A binder for this site on RutF, an NADH-FMN oxidoreductase from Alicyclobacillus, faces a chemically mixed surface. Aromatic rings and methionines offer nonpolar contact, lysines carry charge, and backbone groups are available for hydrogen bonds.

Target sequence: MEKVLDDTLFKRAMGSFVTGVTVLTTEVQGKVHAMTANAFSSLSLHPPLLLVCIHENAKMSELLAHGHPFCVNLLSQSQRELSGYFAGFSTTATFPAFSFLPFAHTQRLDGAICSVACQVEERVHSGDHVIVIGRVQEVVFPDEMTQPLVYFQGQYYDLQKLEN

Starting binder: ETELERVLRSGDHQRAKEAFEKFKEENPGLSESEALKEFLELLEEAAEGDEELEENYEYFEQFLYNYYFNPFPLV

Predicted complex (target, then binder):
């Protein structure tokens, strides 16, 4: 009998690779759209490119047309609630506090450890996702260095530097 | 006030989700993506002209798209 990879085994395997967490932001017709994502990678230095993988049926996939500005907001550890909120996981009646701020033709999420402004360079449909390739235009690191929000095997973690 | 207007006025995303699940059951020939687009059109129409309902519509749109079609974590 052939071994069958199922969704659980695939997700378990992929979840063994620790990631940060991002919130993607973009502005269309005066409205800011936001979506939590961790399928993110740097791609190229010359030119400076990154990628995010977005479900083909997500609203964000529809919004991020070629040339459209968007921002990748790398979340700090203090933004765990925002990670859940922008992923559609929130169960509370109250919204977590957050602000969007103008940044390089779009909006960034205030309080991220880093925000990376992009324009959509290329889109590659593969399987049930679209790879959105962003050309990096501008980066900002807010005031203080904060610890990143860390994700591993479906759980959030604090980052701790190994002692020498 | 219609049922959709009551759902919108509640501001409760769980009620929006339940309403969408019912809409899907009533429209089995639609894919989930098609069903969501049609359901959101009905909600948007129901919200038109009322600022509170329009604000809640925008919240419900983001929540439903992200819940059903943002597989974070994919991994």
């Amino acid at each position: 009998m052939e071994k069958v990879l199922d969704d659980t085994l695939f997700k378990r395997a992929m979840g063994s690779f620790v990631t940060g967490v991002t919130v993607l932001t973009t502005e269309v017709q005066g409205k800011v759209h936001a979506m939590t994502a961790n399928a993110f990678s740097s791609l190229s230095l010359h030119p400076p490119l990154l990628l995010v993988c977005i479900h083909e049926n997500a609203k964000m996939s529809e919004l991020l047309a070629h040339g459209h500005p968007f921002c990748v907001n790398l979340l700090s550890q203090s933004q765990r609630e925002l990670s859940g909120y922008f992923a559609g996981f929130s169960t509370t009646a109250t919204f977590p506090a957050f602000s969007f701020l103008p940044f390089a033709h779009t909006q960034r999420l205030d309080g991220a450890i880093c925000s990376v402004a992009c324009q959509v360079e290329e889109r590659v449909h593969s399987g049930d996702h679209v790879i959105v390739i962003g050309r990096v235009q501008e980066v900002v690191f807010p005031d203080e260095m904060t610890q990143p929000l860390v994700y591993f095997q479906g759980q959030y973690y604090d980052l701790q530097k190994l002692e020498n | 006030e219609t049922e959709l207007e009551r759902v919108l006025r509640s501001g409760d995303h769980q009620r929006a989700k339940e309403a969408f699940e019912k809409f899907k059951e009533e429209n089995p020939g639609l894919s989930e993506s098609e069903a969501l687009k049609e359901f959101l059109e009905l909600l948007e129409e129901a919200a038109e002209g009322d600022e509170e309902l329009e604000e809640n519509y925008e919240y419900f749109e983001q929540f439903l798209y992200n819940y059903y079609f943002n597989p974070f974590p994919l991994v």

The 75-residue binder engages mainly through its fourth helix and the loop that follows. All structures and binding effects here are computed, not measured. Each variant is compared with the parent sequence, the best design so far.

## Two loop rings

What do Phe69→Ala and Phe72→Tyr do to the binder? Predicted affinity is about the same, so the parent stays. Ala69 keeps touching target Asn57 and forms a backbone hydrogen bond with Ala58. Tyr72 leaves the target patch around Val21 and Tyr151 for Lys11. New contacts elsewhere may offset that departure.

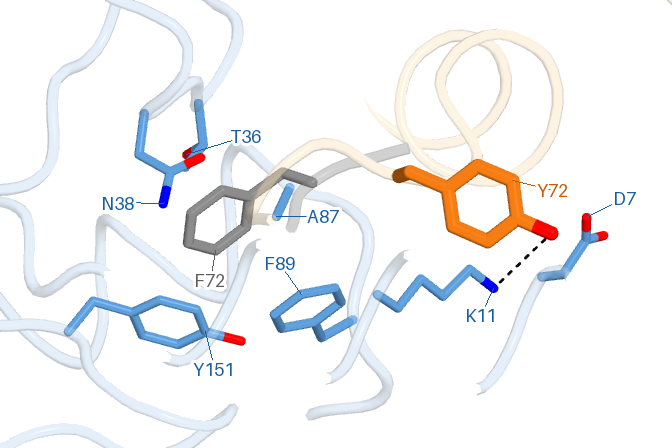
Phe72→Tyr near target Lys11, Asn38 and Tyr151, with the old side chain gray, the new one orange and target residues blue. Here and below, any dashes link polar atoms that lie close in one sampled model; a bond that most other predictions lack is treated as absent in the text.

## An acid and the tail

How do Glu58→Asp and Val75→Gln fare? They bring a predicted gain and enter the parent sequence. The shorter acid in helix 4 adds a salt bridge to its contact with target Lys31, while terminal Gln75 reaches target Gly15 as well as Met14. Either could be responsible.

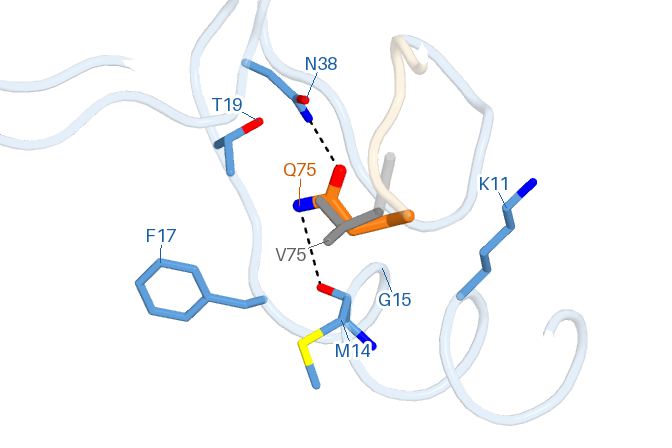
Val75→Gln beside target Met14 and Gly15.

## Positions 58 and 66

What about Asp58→Glu with Asn66→His? Predicted binding is essentially unchanged, and neither is kept. Glu58 also bridges to target Lys31. His66 gives up asparagine's hydrogen bonds to the backbone of target Ala34 and Phe86, resting against Ala87 and Phe89 in a shifted pose. Binder Gln62 now bonds to the Phe86 backbone, perhaps compensating.

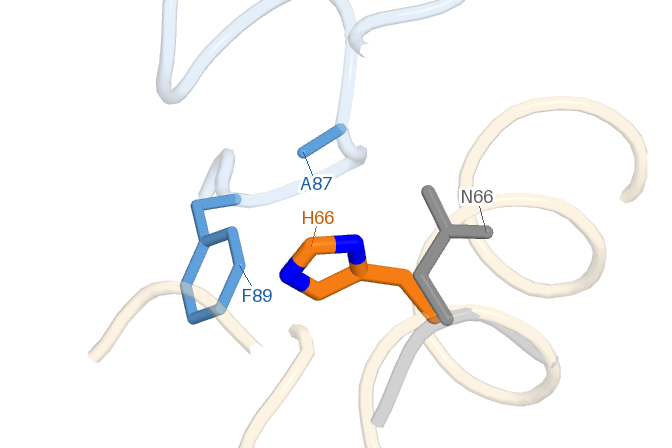
Asn66→His near target Ala87 and Phe89, with the old binder laid onto the new pose.

## Where helix meets loop

What follows from Tyr67→Gln and Asn70→Ile? Predicted affinity is far lower, and the binder has no reliable placement. In the parent, Tyr67 lies against target Gly88, while Asn70 touches Met35 and bonds to the backbone of Thr36 and Phe86. Isoleucine's side chain cannot hydrogen-bond, a plausible but unisolated cause.

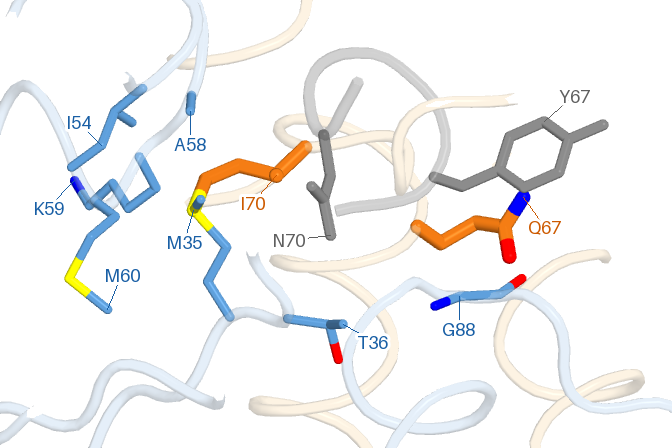
Asn70→Ile and Tyr67→Gln near target Met35, Thr36 and Gly88.

## The proline at 71

What does Pro71→Ser do alone? Predicted binding is stronger, and serine is carried forward. Proline merely rests against target His55 and His129, whereas serine hydrogen-bonds to the His55 backbone and to His129. These bonds apparently outweigh binder Asn70's lost contacts with target Met35 and Thr36.

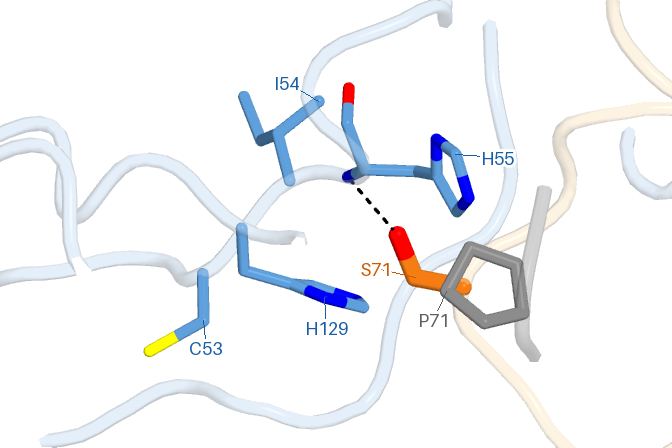
Pro71→Ser beside target His55 and His129.

## Positions 65 and 69

How does the binder take Tyr65→Phe and Phe69→Leu? The predicted loss is large, leaving the pose uncertain. The parent's Tyr65 covers target Ala58 and Lys59, and Phe69 covers His55, Asn57 and Ala58. One mutation removes a hydroxyl and the other a ring, but those contacts do not explain so severe a result.

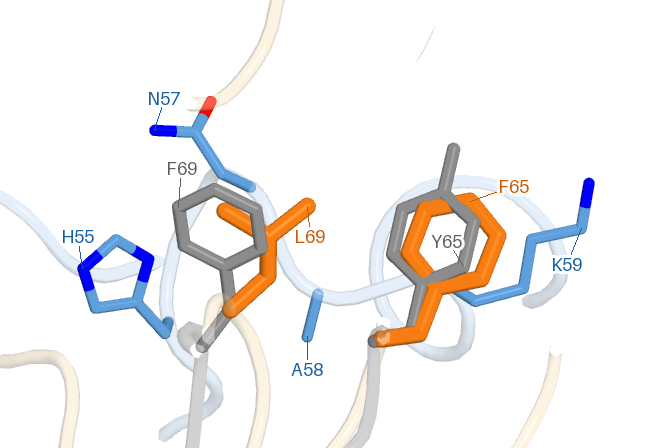
Tyr65→Phe and Phe69→Leu near target His55, Asn57, Ala58 and Lys59, with the variant laid onto the earlier pose.

## Histidines in the loop

What happens with Ser71→His and Phe72→His? Predicted binding is much weaker, with no convincing pose. Histidine may be too bulky to reproduce serine's bonds to target His55 and His129, and it is more polar than the phenylalanine lying against target Ala37 and Asn38.

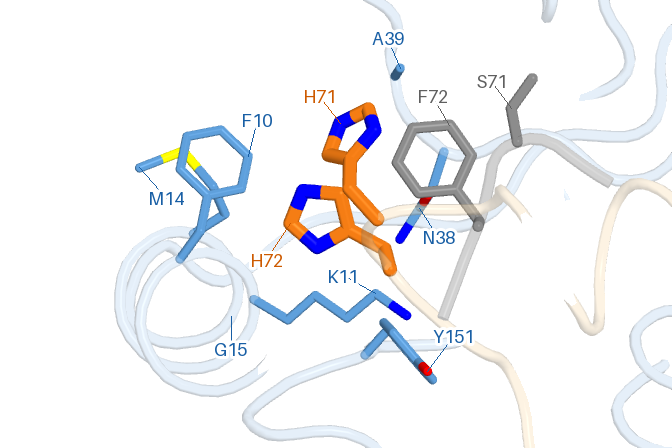
Phe72→His and Ser71→His, with target Lys11, Met14, Asn38 and Tyr151 drawn.

## Two new charges

How do Ser33→Glu and Asn66→Arg compare with the parent? Predicted affinity falls sharply, and no dependable complex emerges. Ser33, in helix 3, had hydrogen-bonded to target Asn57, and Asn66 to the backbone of Ala34 and Phe86. Longer, charged side chains may not fit these close polar contacts.

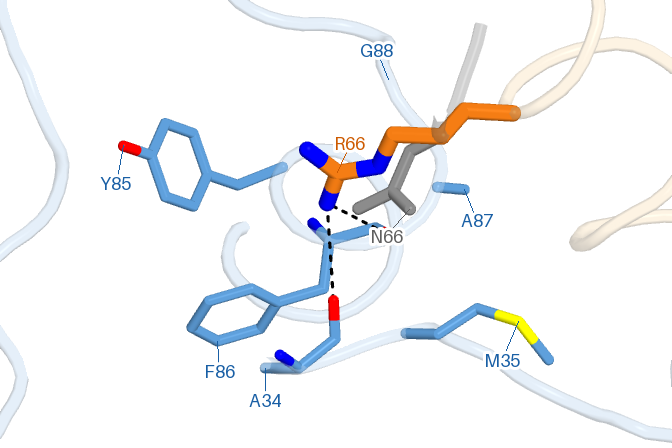
Asn66→Arg near target Ala34, Met35 and Phe86.

## Positions 62 and 69

What comes of Gln62→Arg with Phe69→His? Another large predicted loss, again without a trustworthy pose. Gln62 only grazes target Val32, His33, Ala34, Tyr85 and Phe86, where arginine could be crowded. His69 puts a more polar ring where phenylalanine met target His55, Asn57 and Ala58. Their effects cannot be separated.

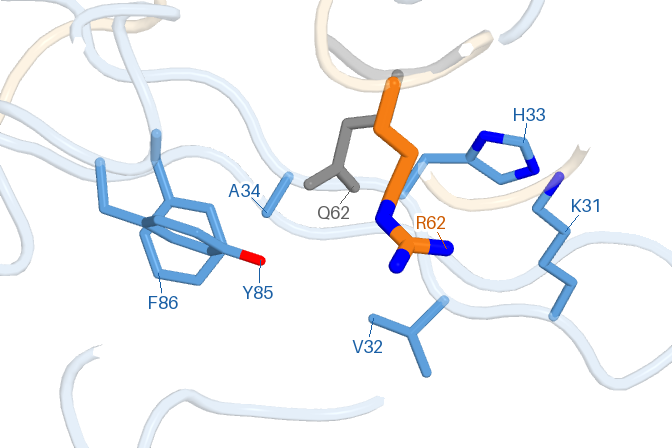
Gln62→Arg near target His33, Ala34 and Phe86, with the variant laid onto the earlier pose.

## Aliphatics for aromatics

What is the effect of Phe63→Val and Phe69→Met? Predicted affinity is lower, so the parent stands. Valine hardly reaches target Gly88, which the ring had covered. Methionine retains target Asn57 but loses His55 and Ala58, and binder Ser71 loses its bond to the His55 backbone. Thinner contact probably contributes.

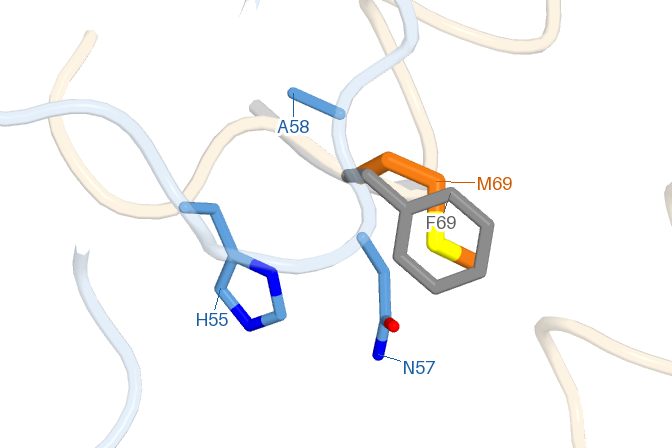
Phe69→Met beside target His55, Asn57 and Ala58.

## Two helix tyrosines

Where do Tyr65→Asp and Tyr67→Asn lead? Predicted binding holds roughly level, and the parent is retained. Asp65 still touches target Ala58 and Lys59 and adds a bond to the Lys59 backbone. Asn67 likewise touches Gly88 and bonds to its backbone. Hydrogen bonds seem able to stand in for these rings.

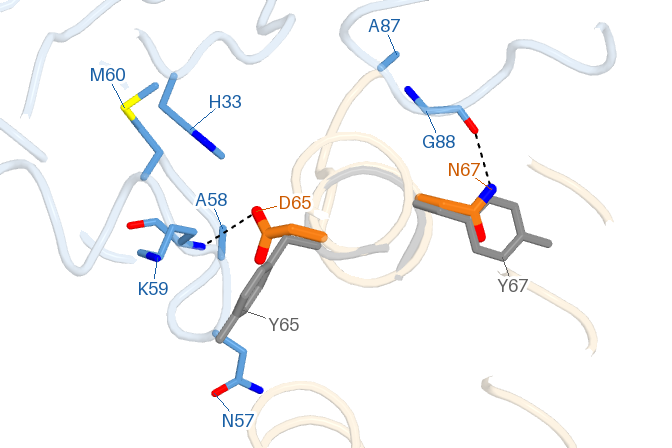
Tyr65→Asp and Tyr67→Asn near target Ala58, Lys59 and Gly88.

## Helices 2 and 3

What do His13→Phe and Glu38→Lys change? Predicted affinity is higher, and both join the parent sequence. His13 touched target Ser90, whereas Phe13 settles against Tyr85 and Phe95, natural partners for a nonpolar ring. Binder position 38 has no persistent target contact either way, making Phe13 the likelier contributor, though neither is tested alone.

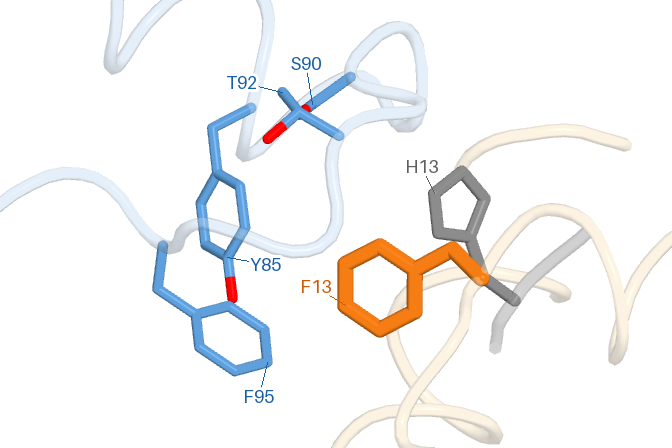
His13→Phe near target Tyr85, Ser90 and Phe95.

## Larger loop residues

How do Asn70→Arg and Phe72→Trp perform? Predicted binding is weaker, and the pose shifts. Arg70 trades a bond to the target Ala87 backbone for contact with Phe89. Trp72 moves to target Phe10, Lys11 and Met14, while binder Leu74 takes over part of the vacated patch at Thr36, Asn38 and Tyr151. Tryptophan may be too large for that spot.

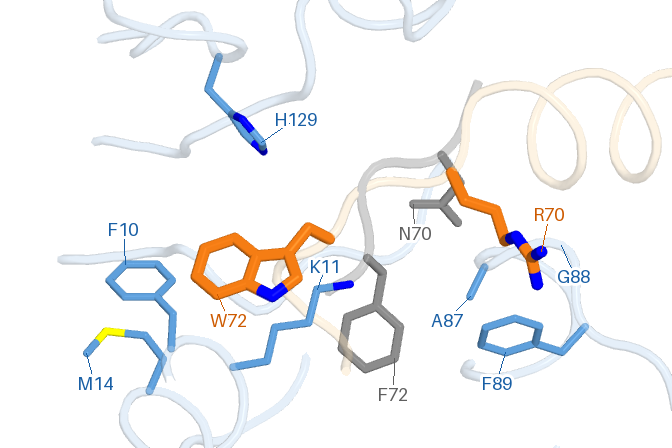
Phe72→Trp and Asn70→Arg near target Phe10, Lys11, Met14 and Phe89, with the old binder laid onto the new pose.

## Positions 62 and 65

What results from Gln62→His and Tyr65→Val? Predicted affinity is much lower, with no credible binding arrangement. Gln62 now bonds to the target Ala34 backbone in the parent, a geometry histidine may not match. Valine, for its part, offers target Ala58 and Lys59 neither a ring nor a polar group.

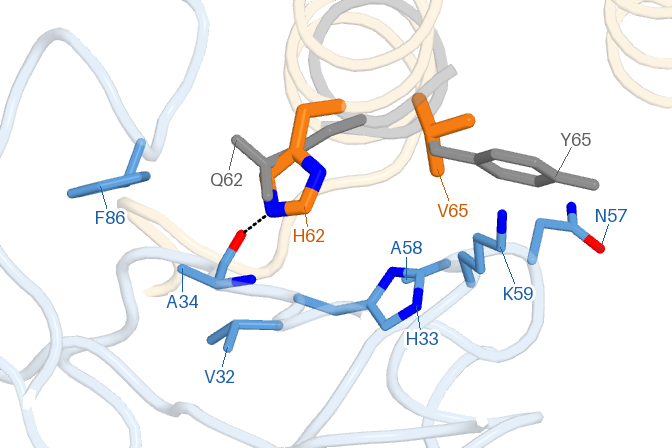
Gln62→His and Tyr65→Val near target Ala34, Ala58 and Lys59.

## One more methylene

What does Asn66→Gln do by itself? It produces a large predicted loss. Glutamine keeps the bond to the target Ala34 backbone but loses the one to Phe86, and binder Gln62 and Tyr67 lose their holds on Ala34 and Gly88. Asparagine's length appears to matter in this pose; the variant carrying histidine here held level, but with a shifted pose.

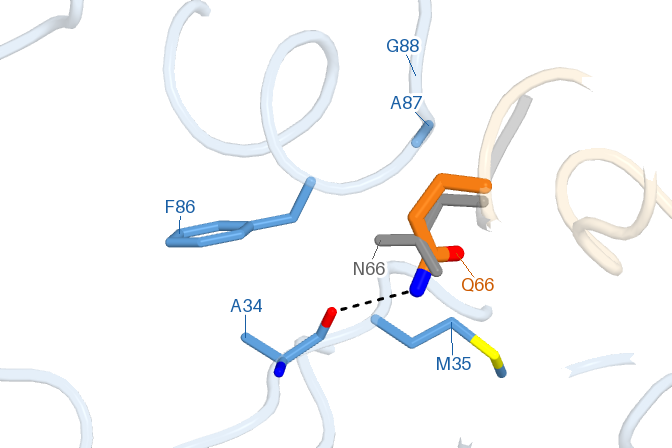
Asn66→Gln beside target Ala34, Met35, Phe86 and Ala87.

## Positions 63 and 65

How does Phe63→Asn fare alongside Tyr65→Leu? Predicted binding is far weaker, and the pose is unresolved. The pair removes the rings lying against target Gly88, Ala58 and Lys59. Every nonpolar replacement for Tyr65 has accompanied a large predicted loss, unlike aspartate, hinting that polarity helps there, although each came with a second mutation.

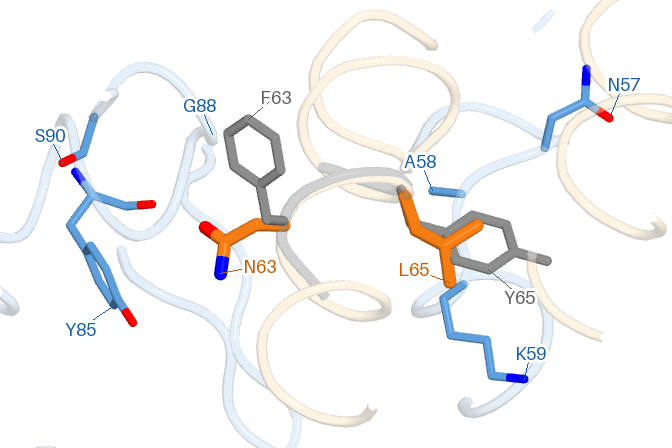
Tyr65→Leu and Phe63→Asn near target Ala58, Lys59 and Gly88, with the variant laid onto the earlier pose.

## Positions 59 and 67

What about Tyr59→Arg and Tyr67→Ala? The pair gives a predicted gain and is kept. Arg59 touches target Phe95 and Ala67 touches Gly88, just as the tyrosines did. Arginine can lie favorably against an aromatic ring and alanine suits helices, but the unchanged contacts leave the gain unexplained.

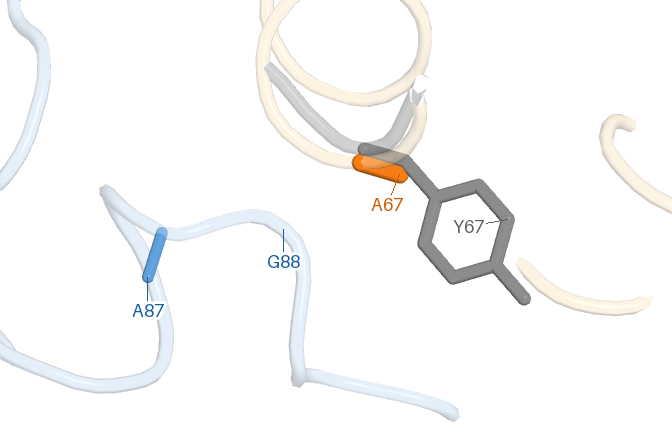
Tyr67→Ala beside target Ala87 and Gly88.

## The resulting design

This last variant is the best overall, with a confidently modelled interface and much higher predicted affinity than the start. It carries His13→Phe, Glu38→Lys, Glu58→Asp, Tyr59→Arg, Tyr67→Ala, Pro71→Ser and Val75→Gln.

Final binder: ETELERVLRSGDFQRAKEAFEKFKEENPGLSESEALKKFLELLEEAAEGDEELEENYDRFEQFLYNAYFNSFPLQ

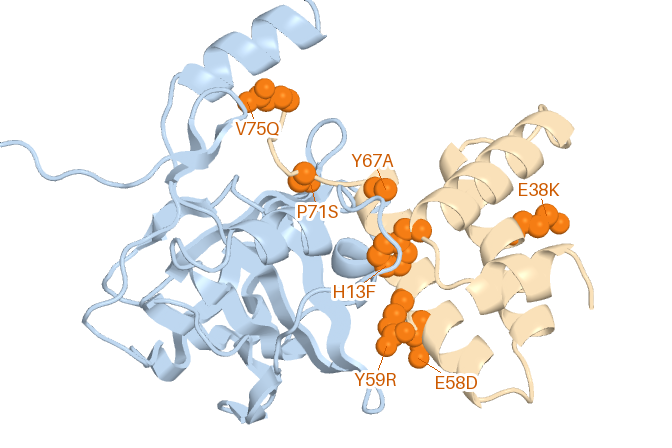
The final complex, with the target pale blue, the binder pale orange and side chains that differ from the start as orange spheres.

The predictions favor compact polar side chains that reach the target's backbone. Single mutations give the clearest support: binder Asn66 for target Ala34 and Phe86, and Ser71 for target His55 and His129. Binder Gln62 and Asn70 add backbone bonds, and acids at 58 and 61 pair with target Lys31 and Lys59.

Around these, paired mutations suggest phenylalanine at binder position 13 against target Tyr85, at 63 against Gly88, at 69 along His55, Asn57 and Ala58, and at 72 by Val21 and Tyr151. Position 65 appears to want tyrosine or aspartate, while 67 needs no ring. The predictions discourage glutamine at 66 and, less certainly, arginine there, purely nonpolar residues at 65, and bulkier replacements at 62, 70 and 71.